# Side-chain swaps in a minibinder against EngB

Target, the probable GTP-binding protein EngB from Clostridia: MIIKNAEYVTSIVSKKLFEADAPEIAIAGRSNVGKSSFINMLTNRKKLARSSSEPGRTRMLNYFSVNGGELYLVDLPGYGYAKVTDKEKNAWKGLIEFYLQESKNLKFVFLIVDVRHEPSDLDLQLASYLNYYDIPFVLVATKADKLSKAAAQNALRVVAKGFNVASNEVLLVSSLTGTGRDRVLAAISDRI

Starting minibinder, 90 residues: MSKKEVKAYRKVFDILEKSGDPNSAEVGKELKKLSDKDLSKVVEGTSSVPGKDGISSSPSPAVSKAFRLFTQYSARRKRMKEFRKLLKAQ

This is the structural model for those sequences.
């Protein structure tokens, strides 16, 4: 697959669906895992997806069109951010569950984790949720550039073991160097 | 969860505890120890997206352990498919 262009389309903050008749790929991960950098690397853009320092902005579904609407990337708000009220947490949870269960165009989820760490309990909880509702997902272990090649391979095995999957089921990526980008594009082509 | 649902889950955990797989057996053993209320919390947590803190604040060590074990077990698609099949049979 070749990504020729990508553009921000809209943000959704309430329980409603974006109604384009095209495949959607959701991108999920903990706050500060590098999800925005992953989106920007994938789309060959510097500032398409942005990290927000304001808690309220992390509760949005951000839609990006790819190749004039051939598919959409749906940036889910990161989980595990500590500075939210219980009311805000429940609203966030409701929005995300509504999207994941009700979007007819969702094809699969990229679940982004940091390769340097064992999967967190929150990462495992999201994987469990996706499996419970039979929502396909692909594991992406990012920040490979922070490790030597040998250390990155060892860390990949630890991540895969934490998810109870084979190492070749986890895509090793560096958003800084672009390592693994072609494997991510192939994963998209195979599933849309 | 209803009393009927809790009973079905307890039957599946008994099957897992008696399985030959050490990981499945540990899950079954630890989940069976929970009260009905705590079991409902763990199951609800594993079938919900992550919140800021996962399950309710200040969970007991037993609830925390059971949650971690069951979420790790359920995070593998093959395991979750098998679990749902067993649950449906109850």
């Amino acid at each position: 697959m070749i990504i020729k262009n990508a553009e921000y389309v809209t943000s959704i903050v309430s329980k409603k669906l974006f109604e384009a008749d095209a495949p959607e790929i959701a991108i999920a991960g903990r706050s500060n895992v590098g999800k925005s950098s992953f989106i920007n690397m994938l789309t060959n853009r510097k500032k398409l997806a942005r990290s927000s320092s304001e808690p309220g902005r992390t509760r949005m579904l951000n839609y990006f069109s790819v190749n004039g609407g051939e598919l959409y990337l749906v940036d889910l708000p990161g989980y595990g951010y500590a500075k939210v009220t219980d009311k805000e947490k429940n609203a966030w949870k409701g929005l995300i569950e509504f999207y994941l269960q009700e979007s007819k165009n969702l094809k699969f989820v990229f679940l982004i984790v940091d390769v340097r760490h064992e999967p967190s309990d929150l990462d495992l909880q999201l994987a469990s949720y996706l499996n419970y509702y039979d929502i396909p997902f692909v594991l992406v272990a990012t920040k490979a550039d922070k490790l030597s090649k040998a250390a990155a391979q060892n860390a990949l095995r630890v991540v895969a073991k934490g998810f109870n999957v084979a190492s070749n089921e986890v895509l090793l990526v560096s958003s800084l160097t672009g390592t693994g980008r072609d494997r991510v594009l192939a994963a998209i082509s195979d599933r849309i | 969860m209803s009393k009927k649902e809790v009973k079905a889950y307890r039957k599946v955990f008994d099957i897992l505890e008696k399985s030959g797989d050490p990981n499945s057996a540990e899950v079954g053993k630890e989940l069976k120890k929970l009260s009905d209320k705590d079991l409902s919390k763990v199951v609800e947590g594993t079938s919900s997206v992550p919140g800021k803190d996962g399950i309710s604040s200040s969970p007991s060590p037993a609830v925390s352990k059971a949650f971690r074990l069951f979420t790790q077990y359920s995070a593998r698609r093959k395991r979750m498919k098998e679990f749902r099949k067993l649950l449906k049979a109850q």

The site centered on the target helix running from D121 to Y133, flanked by a helix bearing W92, K93 and E97 and by a loop around N164. The binder covered it with the end of helix 3, the following loop, and helices 4 and 5.

All structures and the effects of all swaps were predicted by computer, not measured. Each variant was built on, and compared with, the best design so far, called the baseline.

## The loop after helix 3 and the helices around it

Carrying V49→N/K52→S, the binder was predicted to bind more weakly than the baseline. In the binder's loop, V49 had nestled against target W92, K93, E97 and Y129, while K52 had hydrogen-bonded to the backbone of target V84. The variant could not be placed reliably, so lost nonpolar packing and a lost hydrogen bond were only candidate causes.

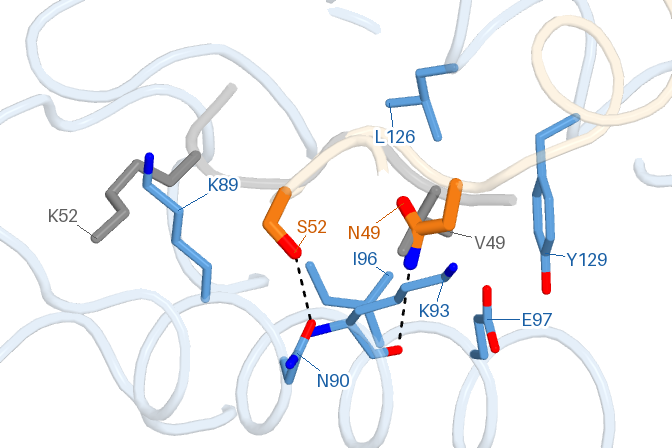
V49→N/K52→S near target K89, K93, E97 and Y129, with old side chains gray, new ones orange and target residues blue. Dashes in these pictures mark polar contacts in a single prediction; some don't hold up in repeat predictions, and the text doesn't count them.

The Y9→L/R77→A variant's modelled binding fell far below the baseline's. Binder Y9, in helix 1, had only grazed target Y132. R77, in helix 5, had lain against target N131, formed a salt bridge with D134 and bonded to the backbone of I135. Alanine offers neither that reach nor that charge, making it the likelier culprit, though the swaps were not separated and no dependable pose emerged.

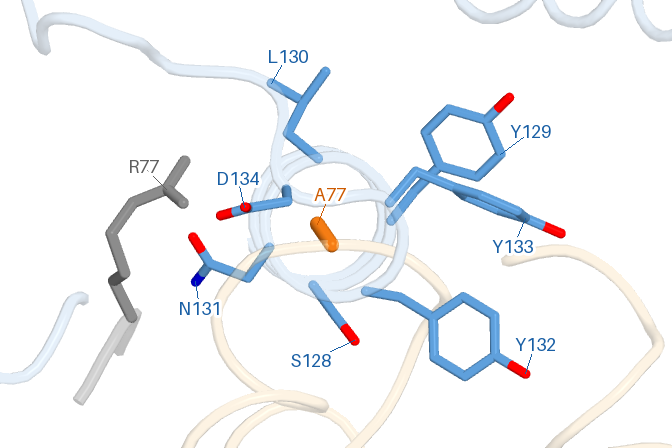
R77→A laid onto the earlier pose, beside target N131, Y132 and D134.

Against the target, the V49→N form was computed to perform worse than the baseline. This swap was therefore harmful even with binder K52 intact. The asparagine's position was uncertain, but a polar amide would plausibly pay to shed its water beside the rings of target W92 and Y129.

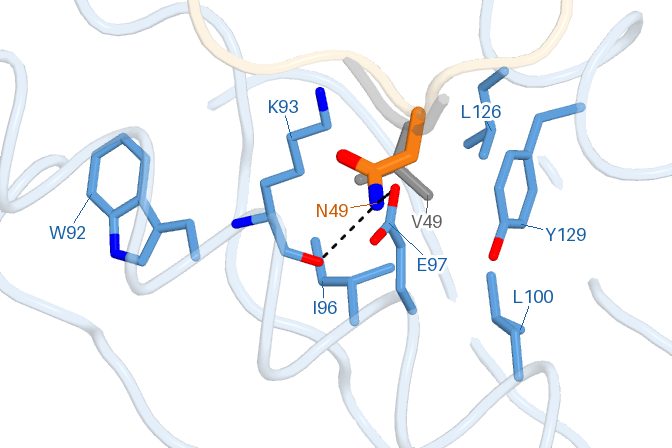
V49→N among target W92, K93, I96 and Y129.

With P50→K/R84→E in place, the binder was expected to bind far worse. Its loop residue P50 had sat among target Y79, L122, Q125 and L126, and R84 in helix 5 had bonded to the backbone of target N131 and Y132. No trustworthy pose resulted. Either swap could have been responsible: lysine brings charge to a largely nonpolar patch, and glutamate cannot donate hydrogen bonds to backbone carbonyls.

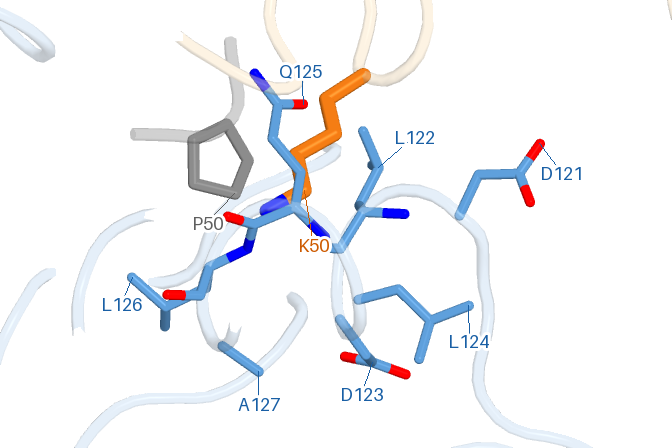
P50→K superimposed on the earlier pose, near target L122, Q125 and L126.

Carrying V49→L/A75→S, the design was predicted to be a far weaker binder than the baseline. Leucine enlarged the side chain facing target W92 and Y129, while serine added a hydroxyl in helix 4, where A75 had made a backbone hydrogen bond with target N131. With the new arrangement unresolved, the contacts did not explain the large drop.

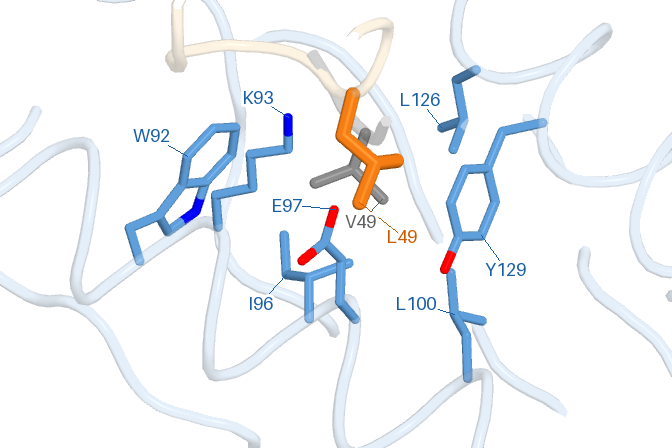
V49→L beside target W92, I96, L100 and Y129.

The T46→V/V49→N variant underperformed the baseline in predicted binding, as V49→N had alone. Binder T46, in helix 3, had made a backbone hydrogen bond with target S128. Valine has a similar shape without the hydroxyl, but its contacts could not be established, and it did not rescue the asparagine.

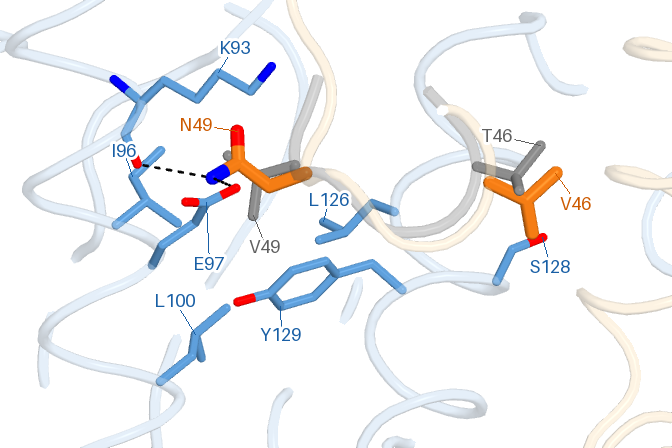
T46→V/V49→N with target K93, E97, S128 and Y129.

The P50→I/R77→N form was modelled as performing worse than the baseline, and it had no well-defined pose. Isoleucine kept nonpolar character opposite target L122 and L126 but gave up proline's restraint on the loop. Asparagine removed the charge that had paired with target D134. Either loss might have mattered.

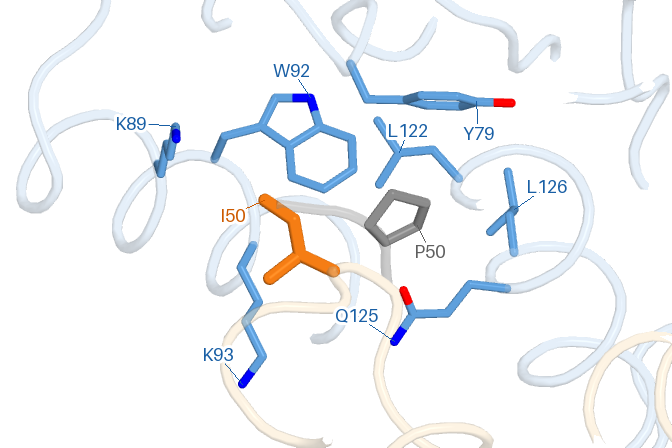
P50→I near target Y79, L122, Q125 and L126.

With G51→F/S74→N, expected binding was far worse. Binder G51 had skimmed target K89, L122 and Q125, and S74 in helix 4 had rested on target S128, with a backbone bond to N131. Replacing glycine with a bulky ring may have crowded or strained the loop, but without a reliable structure neither swap could be singled out.

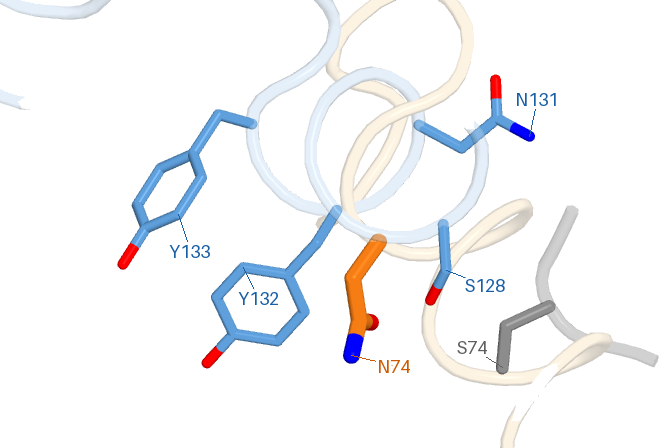
S74→N laid onto the earlier pose, by target S128, N131 and Y132.

## Opposite target Y132 and N164

Carrying S47→F, the binder was predicted to bind far more strongly, and this variant became the baseline. Position 47, in helix 3, lay against target Y132 both before and after. A phenyl ring offers tyrosine much more nonpolar surface than serine does, which probably explained the gain. Elsewhere, binder A75 acquired a backbone bond with target S128, while the hydrogen bonds from binder V49 to target Q125 and from binder R76 to target N164 disappeared.

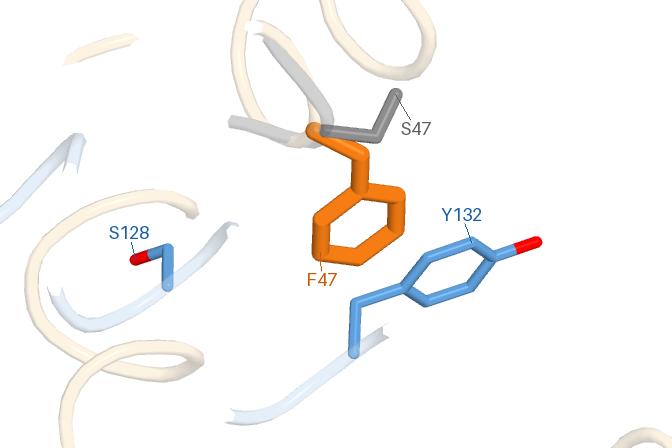
S47→F beside target S128 and Y132.

The R76→L variant's computed binding trailed the new baseline by a wide margin. Binder R76, between helices 4 and 5, had leaned on target N164. The variant could not be positioned with confidence, but this single swap suggested that a purely nonpolar side chain suited that polar target loop poorly.

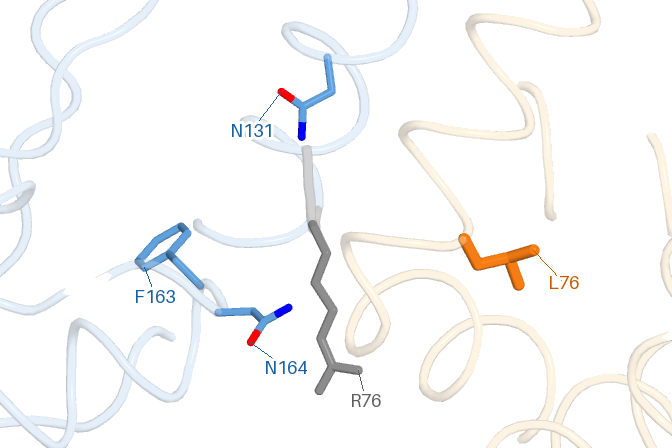
R76→L superimposed on the earlier pose, near target N131, F163 and N164.

Against the target, the R76→I/R77→E form was predicted to perform far worse than the baseline. The two arginines had touched target N164 and N131, respectively, and their replacements' contacts were uncertain. Isoleucine may have repeated leucine's mismatch, while glutamate may have been repelled by nearby target D134.

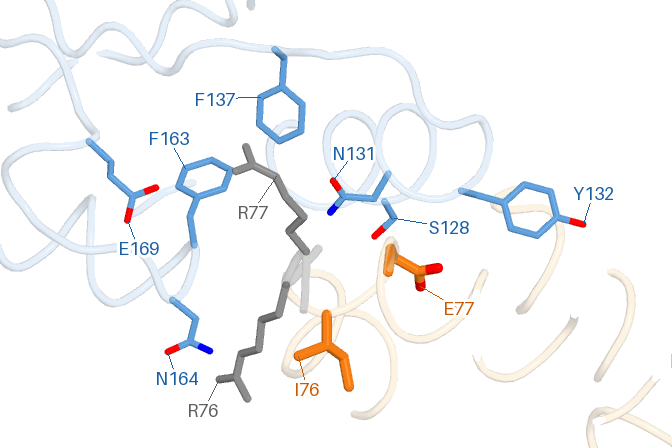
R76→I/R77→E laid onto the earlier pose, with target N131, F163 and N164.

With F47→L/G51→N in place, the binder was expected to bind far worse. F47 had covered target Y132, whereas G51 had only brushed target K93 and Q125. No convincing pose emerged. The result fitted a preference for an aromatic ring at binder position 47, but equally a need for glycine's flexibility at 51.

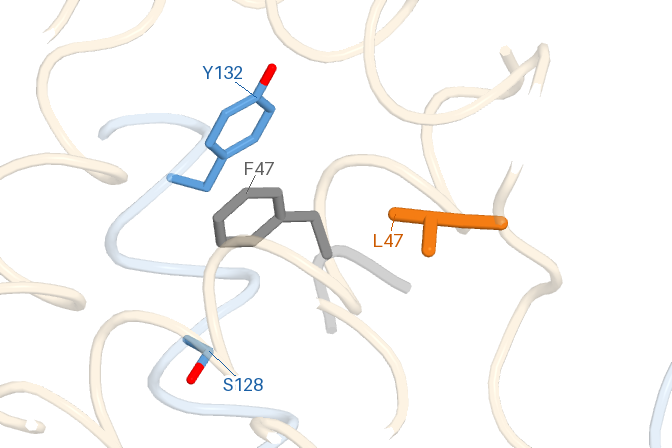
F47→L overlaid on the earlier pose, beside target S128 and Y132.

## Helix 3, its loop and helix 5

Carrying V49→L/R84→K, the design was predicted to be a stronger binder, and both swaps entered the baseline. Binder L49 kept valine's packing against target K93, I96, E97 and Y129, though the backbone bond with E97 was lost. K84 retained the bonds to the backbone of target N131 and Y132, and the D134 salt bridge that R84 had by then formed, but rested on Y132 instead of D134. Binder R76 also regained its bond to target N164.

Leucine may have filled its patch more fully, but neither swap was tested alone. Its earlier poor showing alongside A75→S could have reflected that partner or the absence of F47.

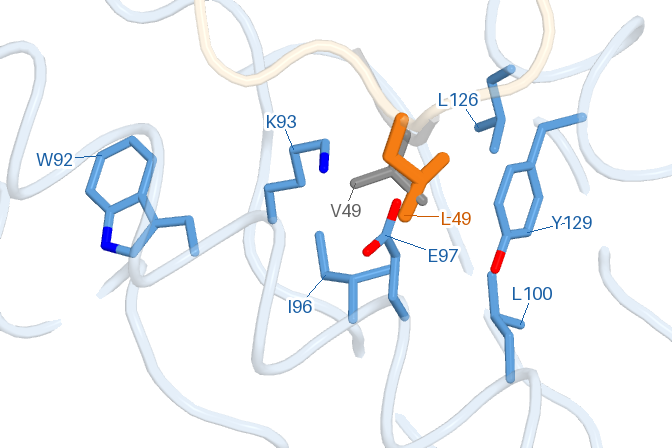
V49→L among target K93, I96, E97 and Y129.

The K52→N variant's modelled binding roughly matched the baseline's, and the swap was not kept. By this stage the binder's loop lysine had no persistent target partner, and asparagine only grazed target K89. Binder R76 lost its bond to target N164 and R77 its packing on target N131, with little apparent cost. Position 52 seemed to contribute little here.

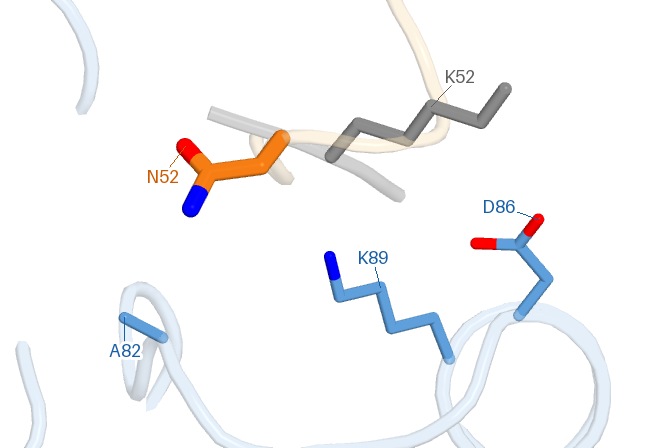
K52→N near target A82, D86 and K89.

The T46→Q form was computed to perform far worse than the baseline. Binder T46 had made only glancing contact with target Q125, S128 and Y129, whereas glutamine formed a hydrogen bond to S128. These contacts did not explain the loss, a reminder that an added hydrogen bond need not improve a design.

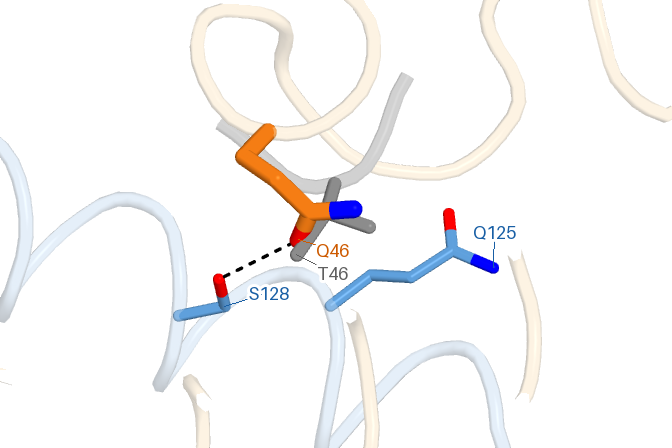
T46→Q beside target Q125 and S128.

## Helix 4 and the turn into helix 5

With F67→Y/R77→L, predicted binding was far weaker. Binder F67, in helix 4, had lain against target Q125, and R77 against target N131. The variant's placement was unreliable. Burying the added hydroxyl could have been costly, as could putting leucine beside the target's polar N131 and D134.

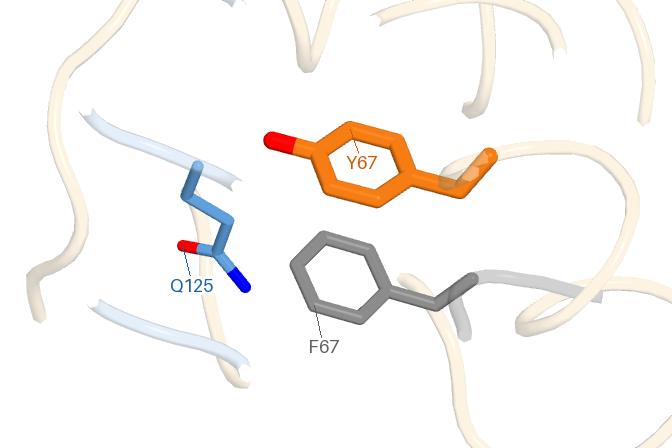
F67→Y next to target Q125.

Carrying A75→M/R77→L, the binder was expected to bind far more weakly than the baseline. A75 had touched target L124 and made backbone bonds with S128 and N131. Methionine instead reached target F137, F163 and V165, while L77 found no lasting partner and the pose shifted.

Binder V43 and E44 now met target Y132, but F47 left it, and L49 lost target K93. The new nonpolar contacts apparently did not make up for those disturbed elsewhere.

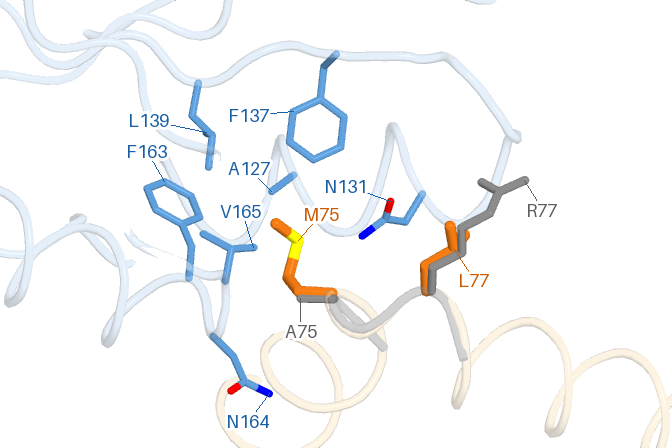
A75→M/R77→L near target N131, F137, F163 and V165, with the old binder laid onto the new pose.

The S74→L/R76→N variant outperformed the baseline in predicted binding, and both swaps were kept. Binder position 74 traded packing on target S128 for a backbone bond with N131. N76 preserved arginine's contact with target N164, including the hydrogen bond to its backbone.

Farther away, binder N23 bonded to target N164, and R68 reached target L124 and the backbone of P119, while binder A75 and R77 lost some contacts. The gain may have come from this broader resettling, and could not be assigned to either swap.

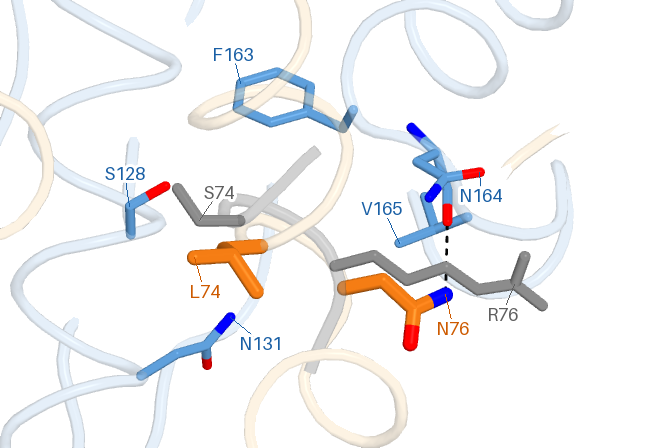
S74→L/R76→N with target S128, N131, F163 and N164.

## The interface as a whole

The best design carried S47→F/V49→L/S74→L/R76→N/R84→K. It had a confidently modelled interface and was predicted to bind far better than the start.

Its sequence: MSKKEVKAYRKVFDILEKSGDPNSAEVGKELKKLSDKDLSKVVEGTFSLPGKDGISSSPSPAVSKAFRLFTQYLANRKRMKEFKKLLKAQ

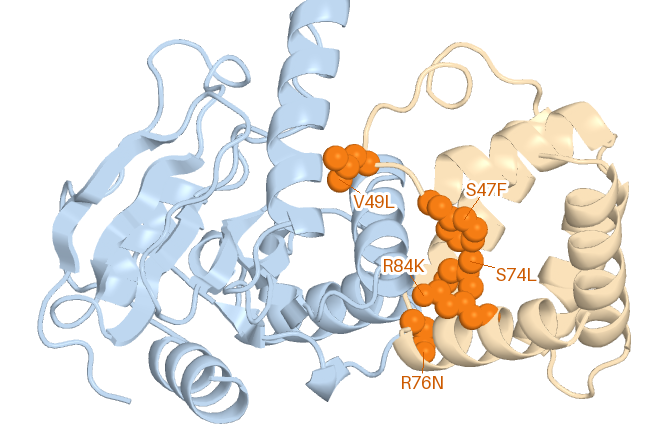
The whole final complex, with the target pale blue, the binder pale orange and side chains that differ from the start as orange spheres.

The predictions most clearly favored phenylalanine at binder position 47, against target Y132, the only gain traced to a single swap. In the adjoining loop they favored a nonpolar residue at 49, facing target W92, I96 and Y129. P50, against target Y79, L122 and L126, and its neighbor G51 seemed worth retaining, although each was changed only alongside another swap.

Around the binder's turn and helix 5, the predictions favored hydrogen-bond donors: asparagine or arginine at 76 for target N164, arginine at 77 for target N131 and I135, and a positive side chain at 84 for target Y132 and D134. Helix 4 accommodated leucine at 74, and its unchanged R68 paired with target E118 and D121.

The clearest swaps to avoid were asparagine at 49, glutamine at 46 and leucine at 76. Every variant that replaced binder A75 or R77 also fared worse, always with a second swap present, so the predictions more tentatively favored keeping both.